The target was a bacterial four-helix bundle protein, or possibly one domain of it. Its binding site was a largely helical surface, rich in arginines and acidic residues, with hydrophobic patches formed by leucine, isoleucine, phenylalanine and tryptophan.

Target sequence: MLLTLLFCRDYKEWEPLAKNTLGKQIIRSADSIGGNIAEGVGRGTSGDNKRFVRIARGSLYETQDWLRRAYSRHLLTSDQLDTLKPIIDELAPRLNSYLNSIK

The starting binder was a 90-residue miniprotein that lay along this surface with two helices.

Starting sequence: NELRERLEEQLDNLEEQYEAVSRENNRRLSEIDDIIEEADKAAKEGDEEAAELLEQYLAKFEATSDQFDEKEAIFRSAIKALSDRVDELQ

The two are predicted to dock like this:
Amino acid sequence: MLLTLLFCRDYKEWEPLAKNTLGKQIIRSADSIGGNIAEGVGRGTSGDNKRFVRIARGSLYETQDWLRRAYSRHLLTSDQLDTLKPIIDELAPRLNSYLNSIK
Amino acid sequence: NELRERLEEQLDNLEEQYEAVSRENNRRLSEIDDIIEEADKAAKEGDEEAAELLEQYLAKFEATSDQFDEKEAIFRSAIKALSDRVDELQ
Repeated sequence: MLLTLLFCRDYKEWEPLAKNTLGKQIIRSADSIGGNIAEGVGRGTSGDNKRFVRIARGSLYETQDWLRRAYSRHLLTSDQLDTLKPIIDELAPRLNSYLNSIK
Repeated sequence: NELRERLEEQLDNLEEQYEAVSRENNRRLSEIDDIIEEADKAAKEGDEEAAELLEQYLAKFEATSDQFDEKEAIFRSAIKALSDRVDELQ
């Protein structure tokens, strides 16, 4: 997923403490977004699809929270945030719209 | 139909349990991370007790995260298994 790929590029320069705490959490939660969306698409009913999309949405909110924490601790430069923020900001309403479109 | 409805109710309950466990885990990890940040600052100023505390809480952070990863896998597997069962009843 593009979000995870871009973050992995940025976080490699982090000090070991932050890399092993916030960094790992961001990667885990970002990967979970894509994994749960893919799981939902593979399900045979709308109800099952919705369940996994809701789980993915939770992972998205978790990713936003950890990234916000990383920025407040000066682990992300303004340029890095400017790259990541539009992707994250676009993803949330797209997930909610997708969830609402599943009948 | 009755069995399908009971299984779908179990799916709803599992989903709610997963979301609650996830929120609690996030809360716990955030608390541990706050302690880690404070201990790291003190350790960098030469506080040896803070350095020991930092090491302890880094291990706690990792263990807490690993435990949640295990729980997540179990919930996800259970949701998938029950969903497959419901699909078979259709």

Binder helix 1 ran from target Arg51 past Trp66 to Arg73 and Leu17, and helix 2 returned past target Gln25 and Glu39 to Arg43 and Asp48. A script chose the replacements and applied them to the running best, which at first was the starting binder. All structures and binding effects were computed, not measured, and may be mistaken.

## Design 1: Lys80Gln

Lys80Gln, in binder helix 2, was predicted to destabilize the complex severely. The lysine had rested against target Glu39 and formed a salt bridge with it. Glutamine is shorter and neutral, so the loss of reach or charge may have been responsible. The variant could not be placed reliably on the target, which left its new contacts unknown.

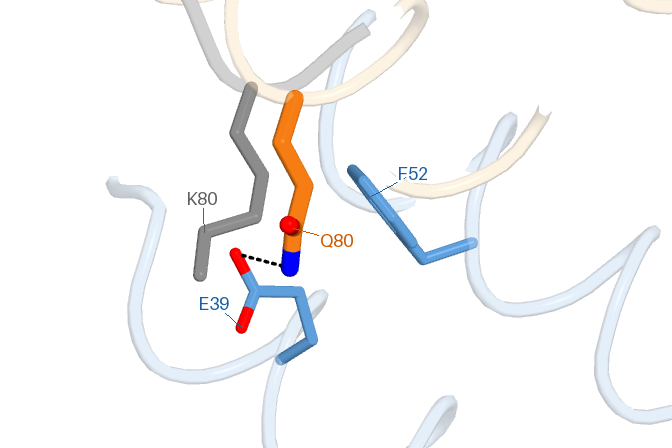
Lys80Gln near target Glu39 and Phe52, with the old side chain in gray, the new one in orange and target residues in blue. The close-ups each come from a single predicted structure, whose polar contacts are dashed; the description keeps to bonds found in a majority of the models.

## Design 2: Arg76Lys

With Arg76Lys in helix 2, predicted binding was essentially unchanged. Lysine kept the hydrogen bond to target Asn36 but lost the salt bridge to Glu39, while binder Lys80 gained a backbone hydrogen bond with target Arg43. The lost bridge was apparently either dispensable or compensated. The starting binder remained the running best.

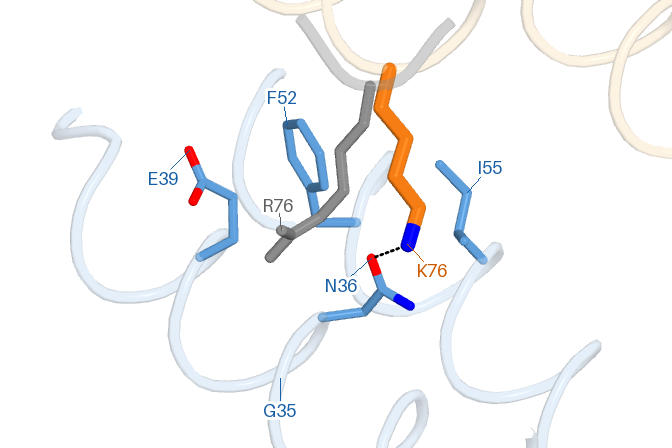
Arg76Lys with target Gly35, Asn36, Glu39, Phe52 and Ile55.

## Design 3: Lys80Arg

Lys80Arg made little difference to predicted binding and was not retained. Arginine reproduced both the packing and the salt bridge with target Glu39. Set beside the glutamine result, this suggested that position 80 needed a long, positively charged side chain, and that either basic residue would serve.

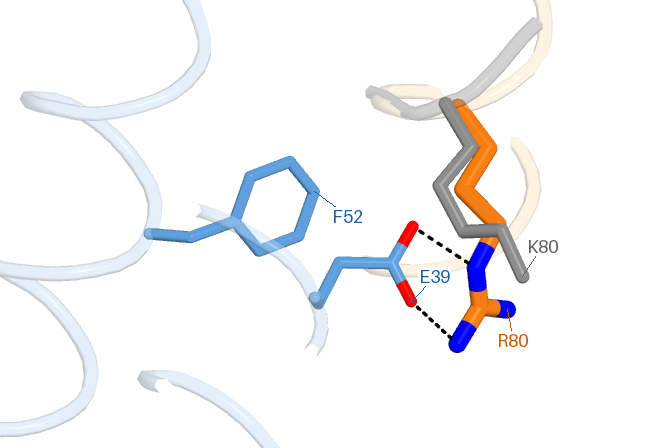
Lys80Arg beside target Glu39 and Phe52.

## Design 4: Glu52Arg/Lys80Arg

The helix 2 pair Glu52Arg/Lys80Arg greatly reduced predicted binding, and no dependable bound structure emerged. Because Lys80Arg alone had been tolerated, the loss pointed to Glu52Arg, by itself or in combination. Binder Glu52 had made no persistent contact with the target, so the contacts did not explain the result. The charge reversal might have disturbed the binder's own electrostatics.

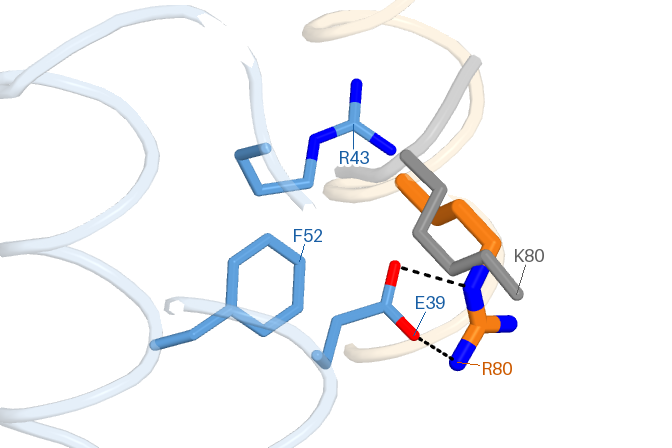
The Lys80Arg replacement of this pair, with target Glu39, Arg43 and Phe52.

## Design 5: Asn26His

Asn26His, in helix 1, was predicted to stabilize the complex. Asparagine had lain against target Glu62 and Trp66 and hydrogen-bonded to the tryptophan. Histidine preserved these contacts and added both packing and a hydrogen bond with target Asp65. Its larger, polar ring plausibly suited a patch that combined an aromatic side chain with carboxylates. Elsewhere, binder Leu11 gained a backbone hydrogen bond with target Arg51, and binder Asp69 lost its salt bridge to target Arg28. This design became the running best, and His26 was carried forward.

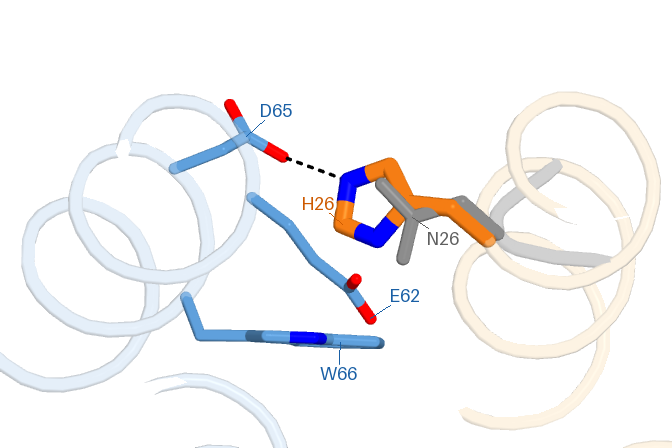
Asn26His among target Glu62, Asp65 and Trp66.

## Design 6: Asp33Asn/Asp34Ser

Predicted binding fell sharply with Asp33Asn/Asp34Ser in helix 1. Binder Asp33 had touched target Leu22 and formed salt bridges with Arg69 and Arg73, and binder Asp34 had also paired with target Arg69. Both replacements removed a negative charge, but the modelled complex was too uncertain to show whether that caused the loss, or which replacement mattered more.

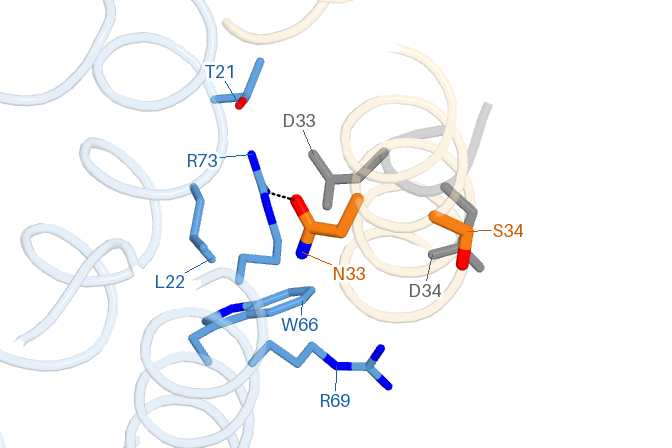
Asp33Asn/Asp34Ser with target Thr21, Leu22, Trp66, Arg69 and Arg73.

## Design 7: Leu54Trp/Phe61Leu

Leu54Trp/Phe61Leu, in helix 2, was predicted to destabilize the complex strongly, leaving the binder's position unresolved. Binder Leu54 had contacted target Leu17, and binder Phe61 had covered target Thr21 and Gln25. Tryptophan could have crowded the first site, or leucine could have underfilled the second. This pair did not distinguish the two possibilities.

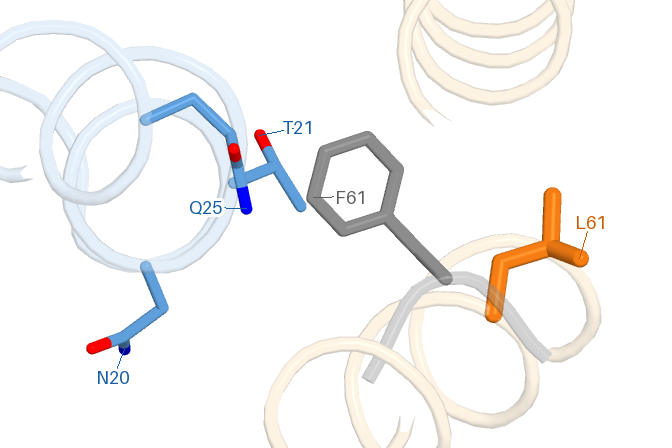
The Phe61Leu replacement near target Asn20, Thr21 and Gln25.

## Design 8: Arg76Lys/Asp87Lys

With Arg76Lys/Asp87Lys in helix 2, predicted binding was improved. Binder Asp87 had formed a salt bridge with target Arg43 but sat close to the like charge of target Asp48. Lys87 instead paired with Asp48, leaned on target Thr45 in a loop, and hydrogen-bonded to the backbone of Arg43, although it now lay near that arginine's positive charge. Binder Lys76 again kept the bond to target Asn36 and gave up the bridge to Glu39, while binder Asp69 regained its bridge to target Arg28.

Since Arg76Lys alone had been neutral in the starting binder, the charge reversal at position 87 was the likelier source of the gain. Both replacements joined His26 in the new running best.

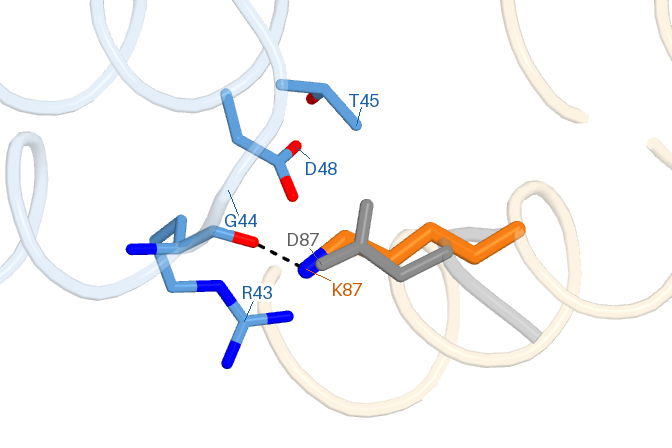
The Asp87Lys replacement with target Arg43, Gly44, Thr45 and Asp48.

## Design 9: Leu11Asp/Leu29Thr

Leu11Asp/Leu29Thr, in helix 1, caused a large reduction in predicted binding. Binder Leu11 had lain along target Arg51, and binder Leu29 against target Trp66. The variant gave no trustworthy arrangement for comparison. Smaller polar residues may have weakened this packing or the helix itself, since both favor helices less than leucine does, but neither replacement was tested alone.

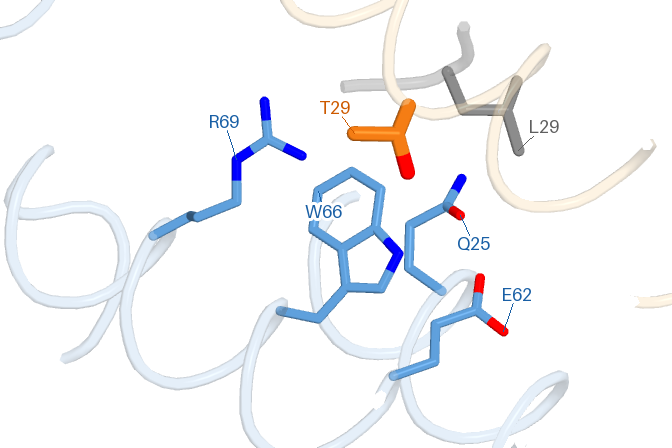
The Leu29Thr replacement with target Gln25, Glu62, Trp66 and Arg69.

## Design 10: Ser22Ile

Ser22Ile, in helix 1, was predicted to destabilize the complex greatly. The serine had held no steady contact with the target, whereas isoleucine met target Gly58 and Tyr61 in a different binding orientation. The bulky, branched side chain probably did not fit the original arrangement, so its new contacts came at the expense of the wider interface.

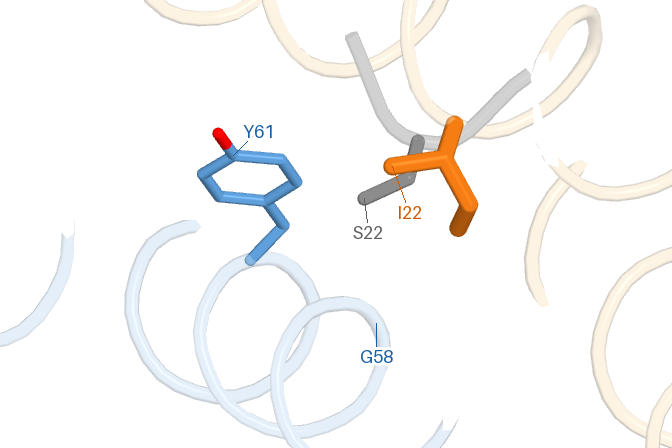
Ser22Ile with target Gly58 and Tyr61, the earlier binder superimposed on the variant's pose.

## Design 11: Leu11Phe/Lys76Tyr

Predicted binding was much reduced by Leu11Phe/Lys76Tyr, which placed an aromatic ring on each helix. Binder Leu11 had contacted target Arg51, and binder Lys76 had hydrogen-bonded to target Asn36. No reliable complex was obtained. Added bulk at either site, or the loss of positive charge at position 76, could have accounted for the result.

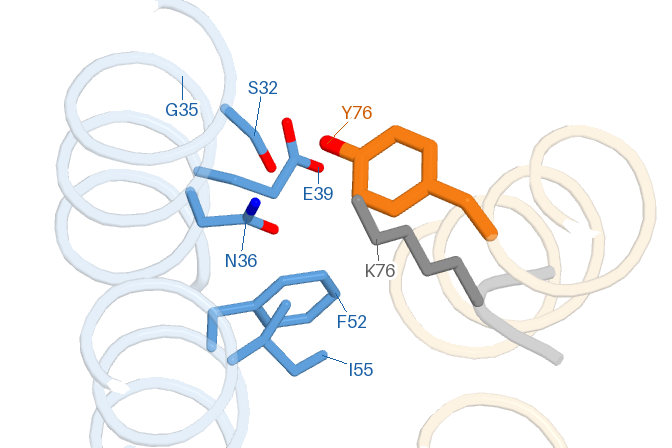
The Lys76Tyr replacement with target Ser32, Gly35, Asn36, Glu39, Phe52 and Ile55.

## Design 12: Ser65Gln

Ser65Gln, in helix 2, left predicted binding about the same. Glutamine maintained the hydrogen bond to target Gln25 and reached far enough to touch Arg28, while binder Lys76 picked up a contact with target Phe52. The site seemed to have room for a longer polar residue without rewarding it, and serine was kept.

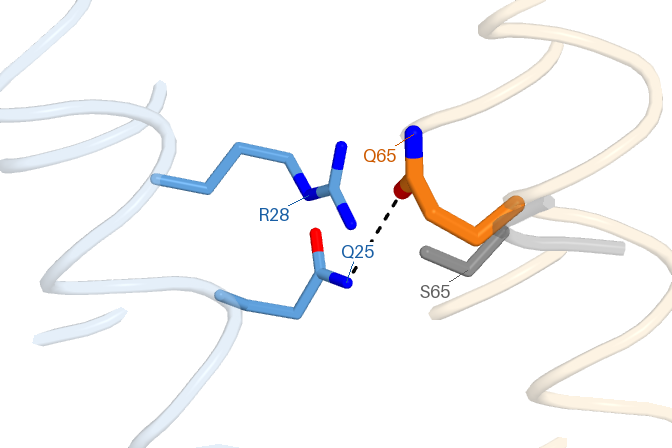
Ser65Gln beside target Gln25 and Arg28.

## Design 13: Ser83His

Ser83His, late in helix 2, was predicted to be strongly destabilizing. The serine had hydrogen-bonded to target Asp48, and with histidine the binder had no well-defined placement. Histidine can also form hydrogen bonds, so the more likely difficulty was fitting a ring into space occupied by a small hydroxyl-bearing side chain.

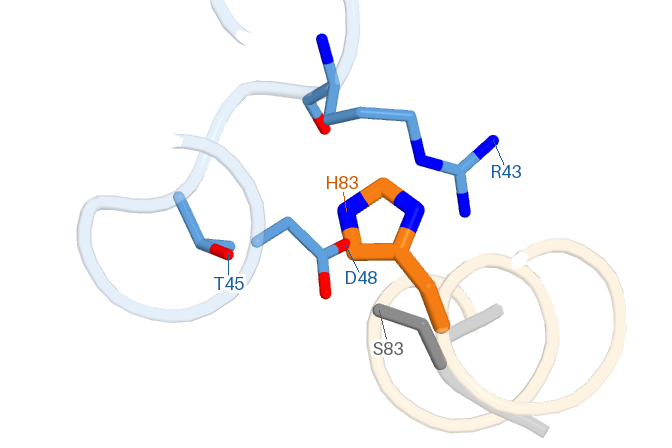
Ser83His with target Arg43, Thr45 and Asp48, the variant superimposed on the earlier design's pose.

## Design 14: Glu15Leu/Ser65Asn

Combining Glu15Leu in helix 1 with Ser65Asn in helix 2 reduced predicted binding steeply. Binder Glu15 had formed salt bridges with target Arg51 and Arg54. Leucine still touched both but could not pair with their charges. The binder also shifted, and its Asn65 met target Arg69 instead of bonding to Gln25. The lost salt bridges were a plausible cause, although tolerance of glutamine at position 65 did not establish that asparagine was harmless.

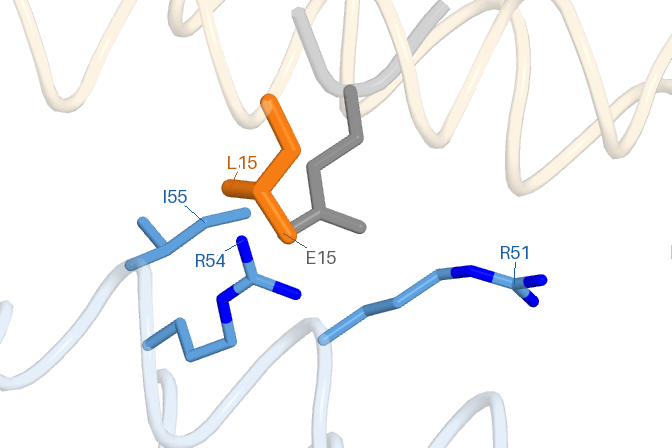
The Glu15Leu replacement with target Arg51, Arg54 and Ile55.

## Design 15: Phe61Leu

On its own, Phe61Leu was predicted to destabilize the complex severely, and its bound geometry remained uncertain. The broad phenyl ring had covered target Thr21 and Gln25, which the smaller leucine presumably could not do as well. This replacement could therefore have sufficed for the loss in design 7, leaving the effect of Leu54Trp unknown.

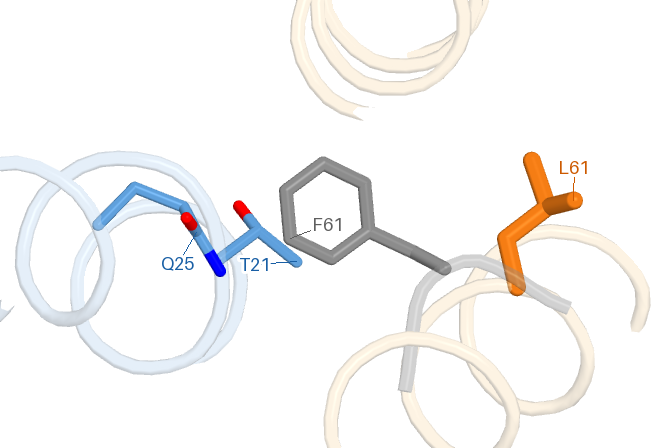
Phe61Leu beside target Thr21 and Gln25.

## Design 16: Asp33Tyr/Asp34His

Predicted binding was largely unaffected by Asp33Tyr/Asp34His, and the pair was not adopted. Both positions lost their salt bridges. Binder Tyr33 settled against target Thr21, Leu22 and Arg73, while binder His34 made no lasting contact. Tyrosine packing may have compensated, but the two acids were evidently not essential, so charge loss alone was an incomplete explanation for design 6.

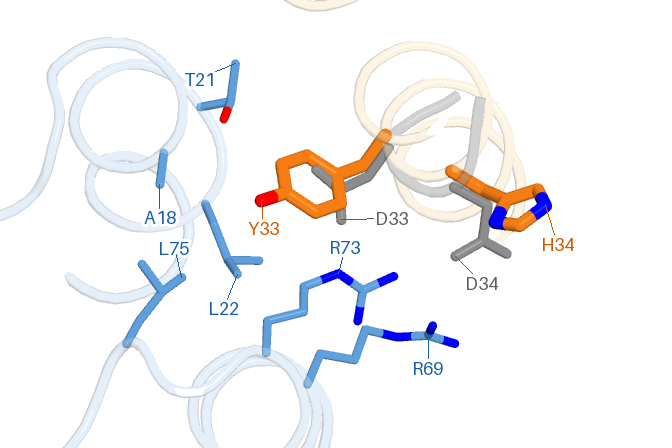
Asp33Tyr/Asp34His with target Ala18, Thr21, Leu22, Arg69, Arg73 and Leu75.

## Design 17: Asp40Glu

Asp40Glu, in helix 1, had no clear effect on predicted binding. Glutamate kept the contact with target Leu17, but its longer side chain approached the like charge of target Glu15, and binder Ile36 lost contact with Leu17. These changes appeared to cost little, and the running best stayed in place.

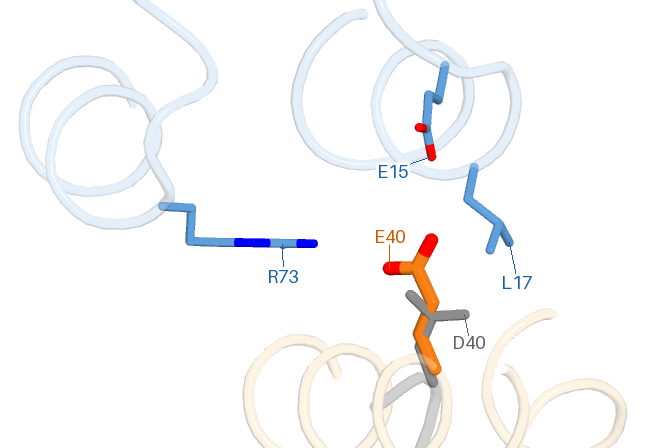
Asp40Glu near target Glu15, Leu17 and Arg73.

## Design 18: Ser30Ile/Asp33Asn

After Ser30Ile/Asp33Asn in helix 1, predicted binding was roughly unchanged. Binder Ser30 had only grazed the target, whereas isoleucine packed against target Trp66 and Arg69. Binder Asn33 exchanged the aspartate's contacts for a hydrogen bond to target Thr21, and binder Ser22 gained one to target Glu62. Gains and losses may have cancelled, or each may have been small. Neither replacement was carried forward.

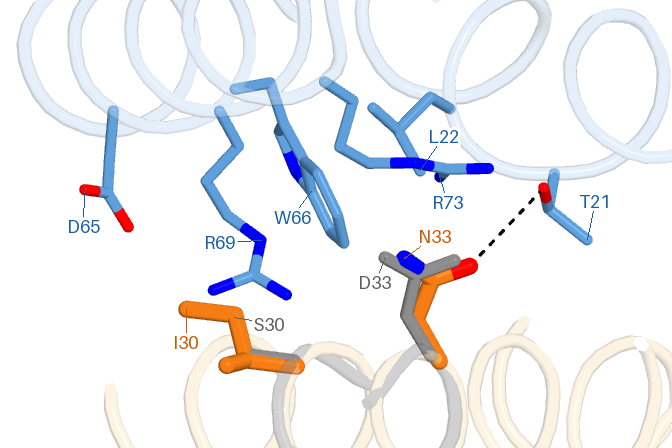
Ser30Ile/Asp33Asn with target Thr21, Leu22, Asp65, Trp66, Arg69 and Arg73.

## Design 19: Asp33Val

Asp33Val was predicted neither to stabilize nor to destabilize the complex appreciably, and was not kept. Valine lost both salt bridges and only brushed target Thr21, Trp66 and Arg73. Binder Ser22 gained a hydrogen bond to target Glu62, while binder Ser65 lost its bond to target Gln25. The charge at position 33 thus seemed dispensable, perhaps because binder Asp34 and Glu37 still engaged the same arginines.

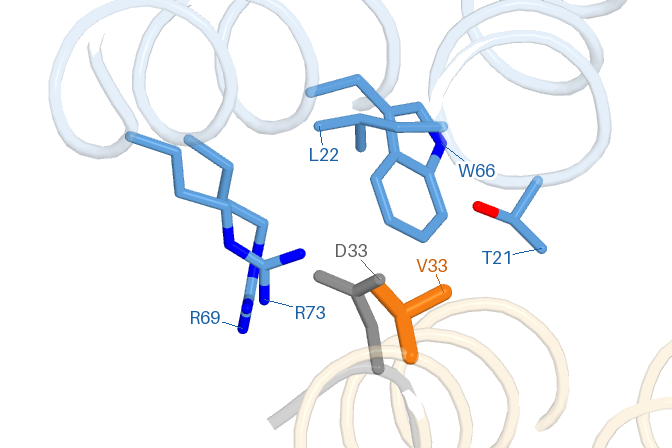
Asp33Val with target Thr21, Leu22, Trp66, Arg69 and Arg73.

## The resulting binder

Design 8 was the best overall, carrying Asn26His/Arg76Lys/Asp87Lys. Its predicted binding was greatly improved over that of the starting binder, and its interface was modelled with confidence.

Final sequence: NELRERLEEQLDNLEEQYEAVSRENHRRLSEIDDIIEEADKAAKEGDEEAAELLEQYLAKFEATSDQFDEKEAIFKSAIKALSDRVKELQ

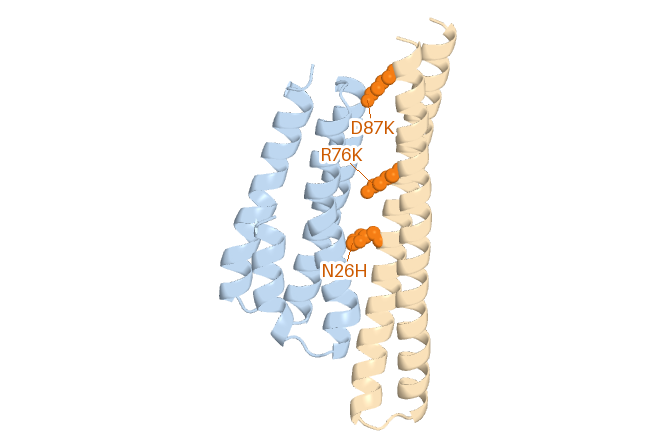
The final complex, with the target in pale blue, the binder in pale orange and the side chains that differ from the start as orange spheres.

## What the predictions favored

The predictions favored polar side chains matched to the target's acidic patches: histidine at binder position 26, against target Glu62, Asp65 and Trp66, and probably lysine at 87, against target Asp48. The interface also appeared to rest on an aromatic ring at binder position 61, over target Thr21 and Gln25, and a long basic residue at 80, beside target Glu39, although that pair no longer formed a salt bridge in the final model. Either lysine or arginine served at 76. Paired replacements gave less direct support for keeping glutamate at 15, facing target Arg51 and Arg54, and leucines at 11 and 29.

The predictions disfavored bulky replacements for the binder's serines at 22 and 83, a smaller aliphatic residue at 61, glutamine at 80 and, apparently, charge reversal at 52. Binder position 33 accepted varied side chains, though not the combination Asp33Asn/Asp34Ser, and longer polar residues at 40 and 65 brought no clear benefit. Extra contacts alone did not ensure better predicted binding. The favored replacements added complementary hydrogen bonds or charge pairs while leaving the small residues and the main hydrophobic packing in place.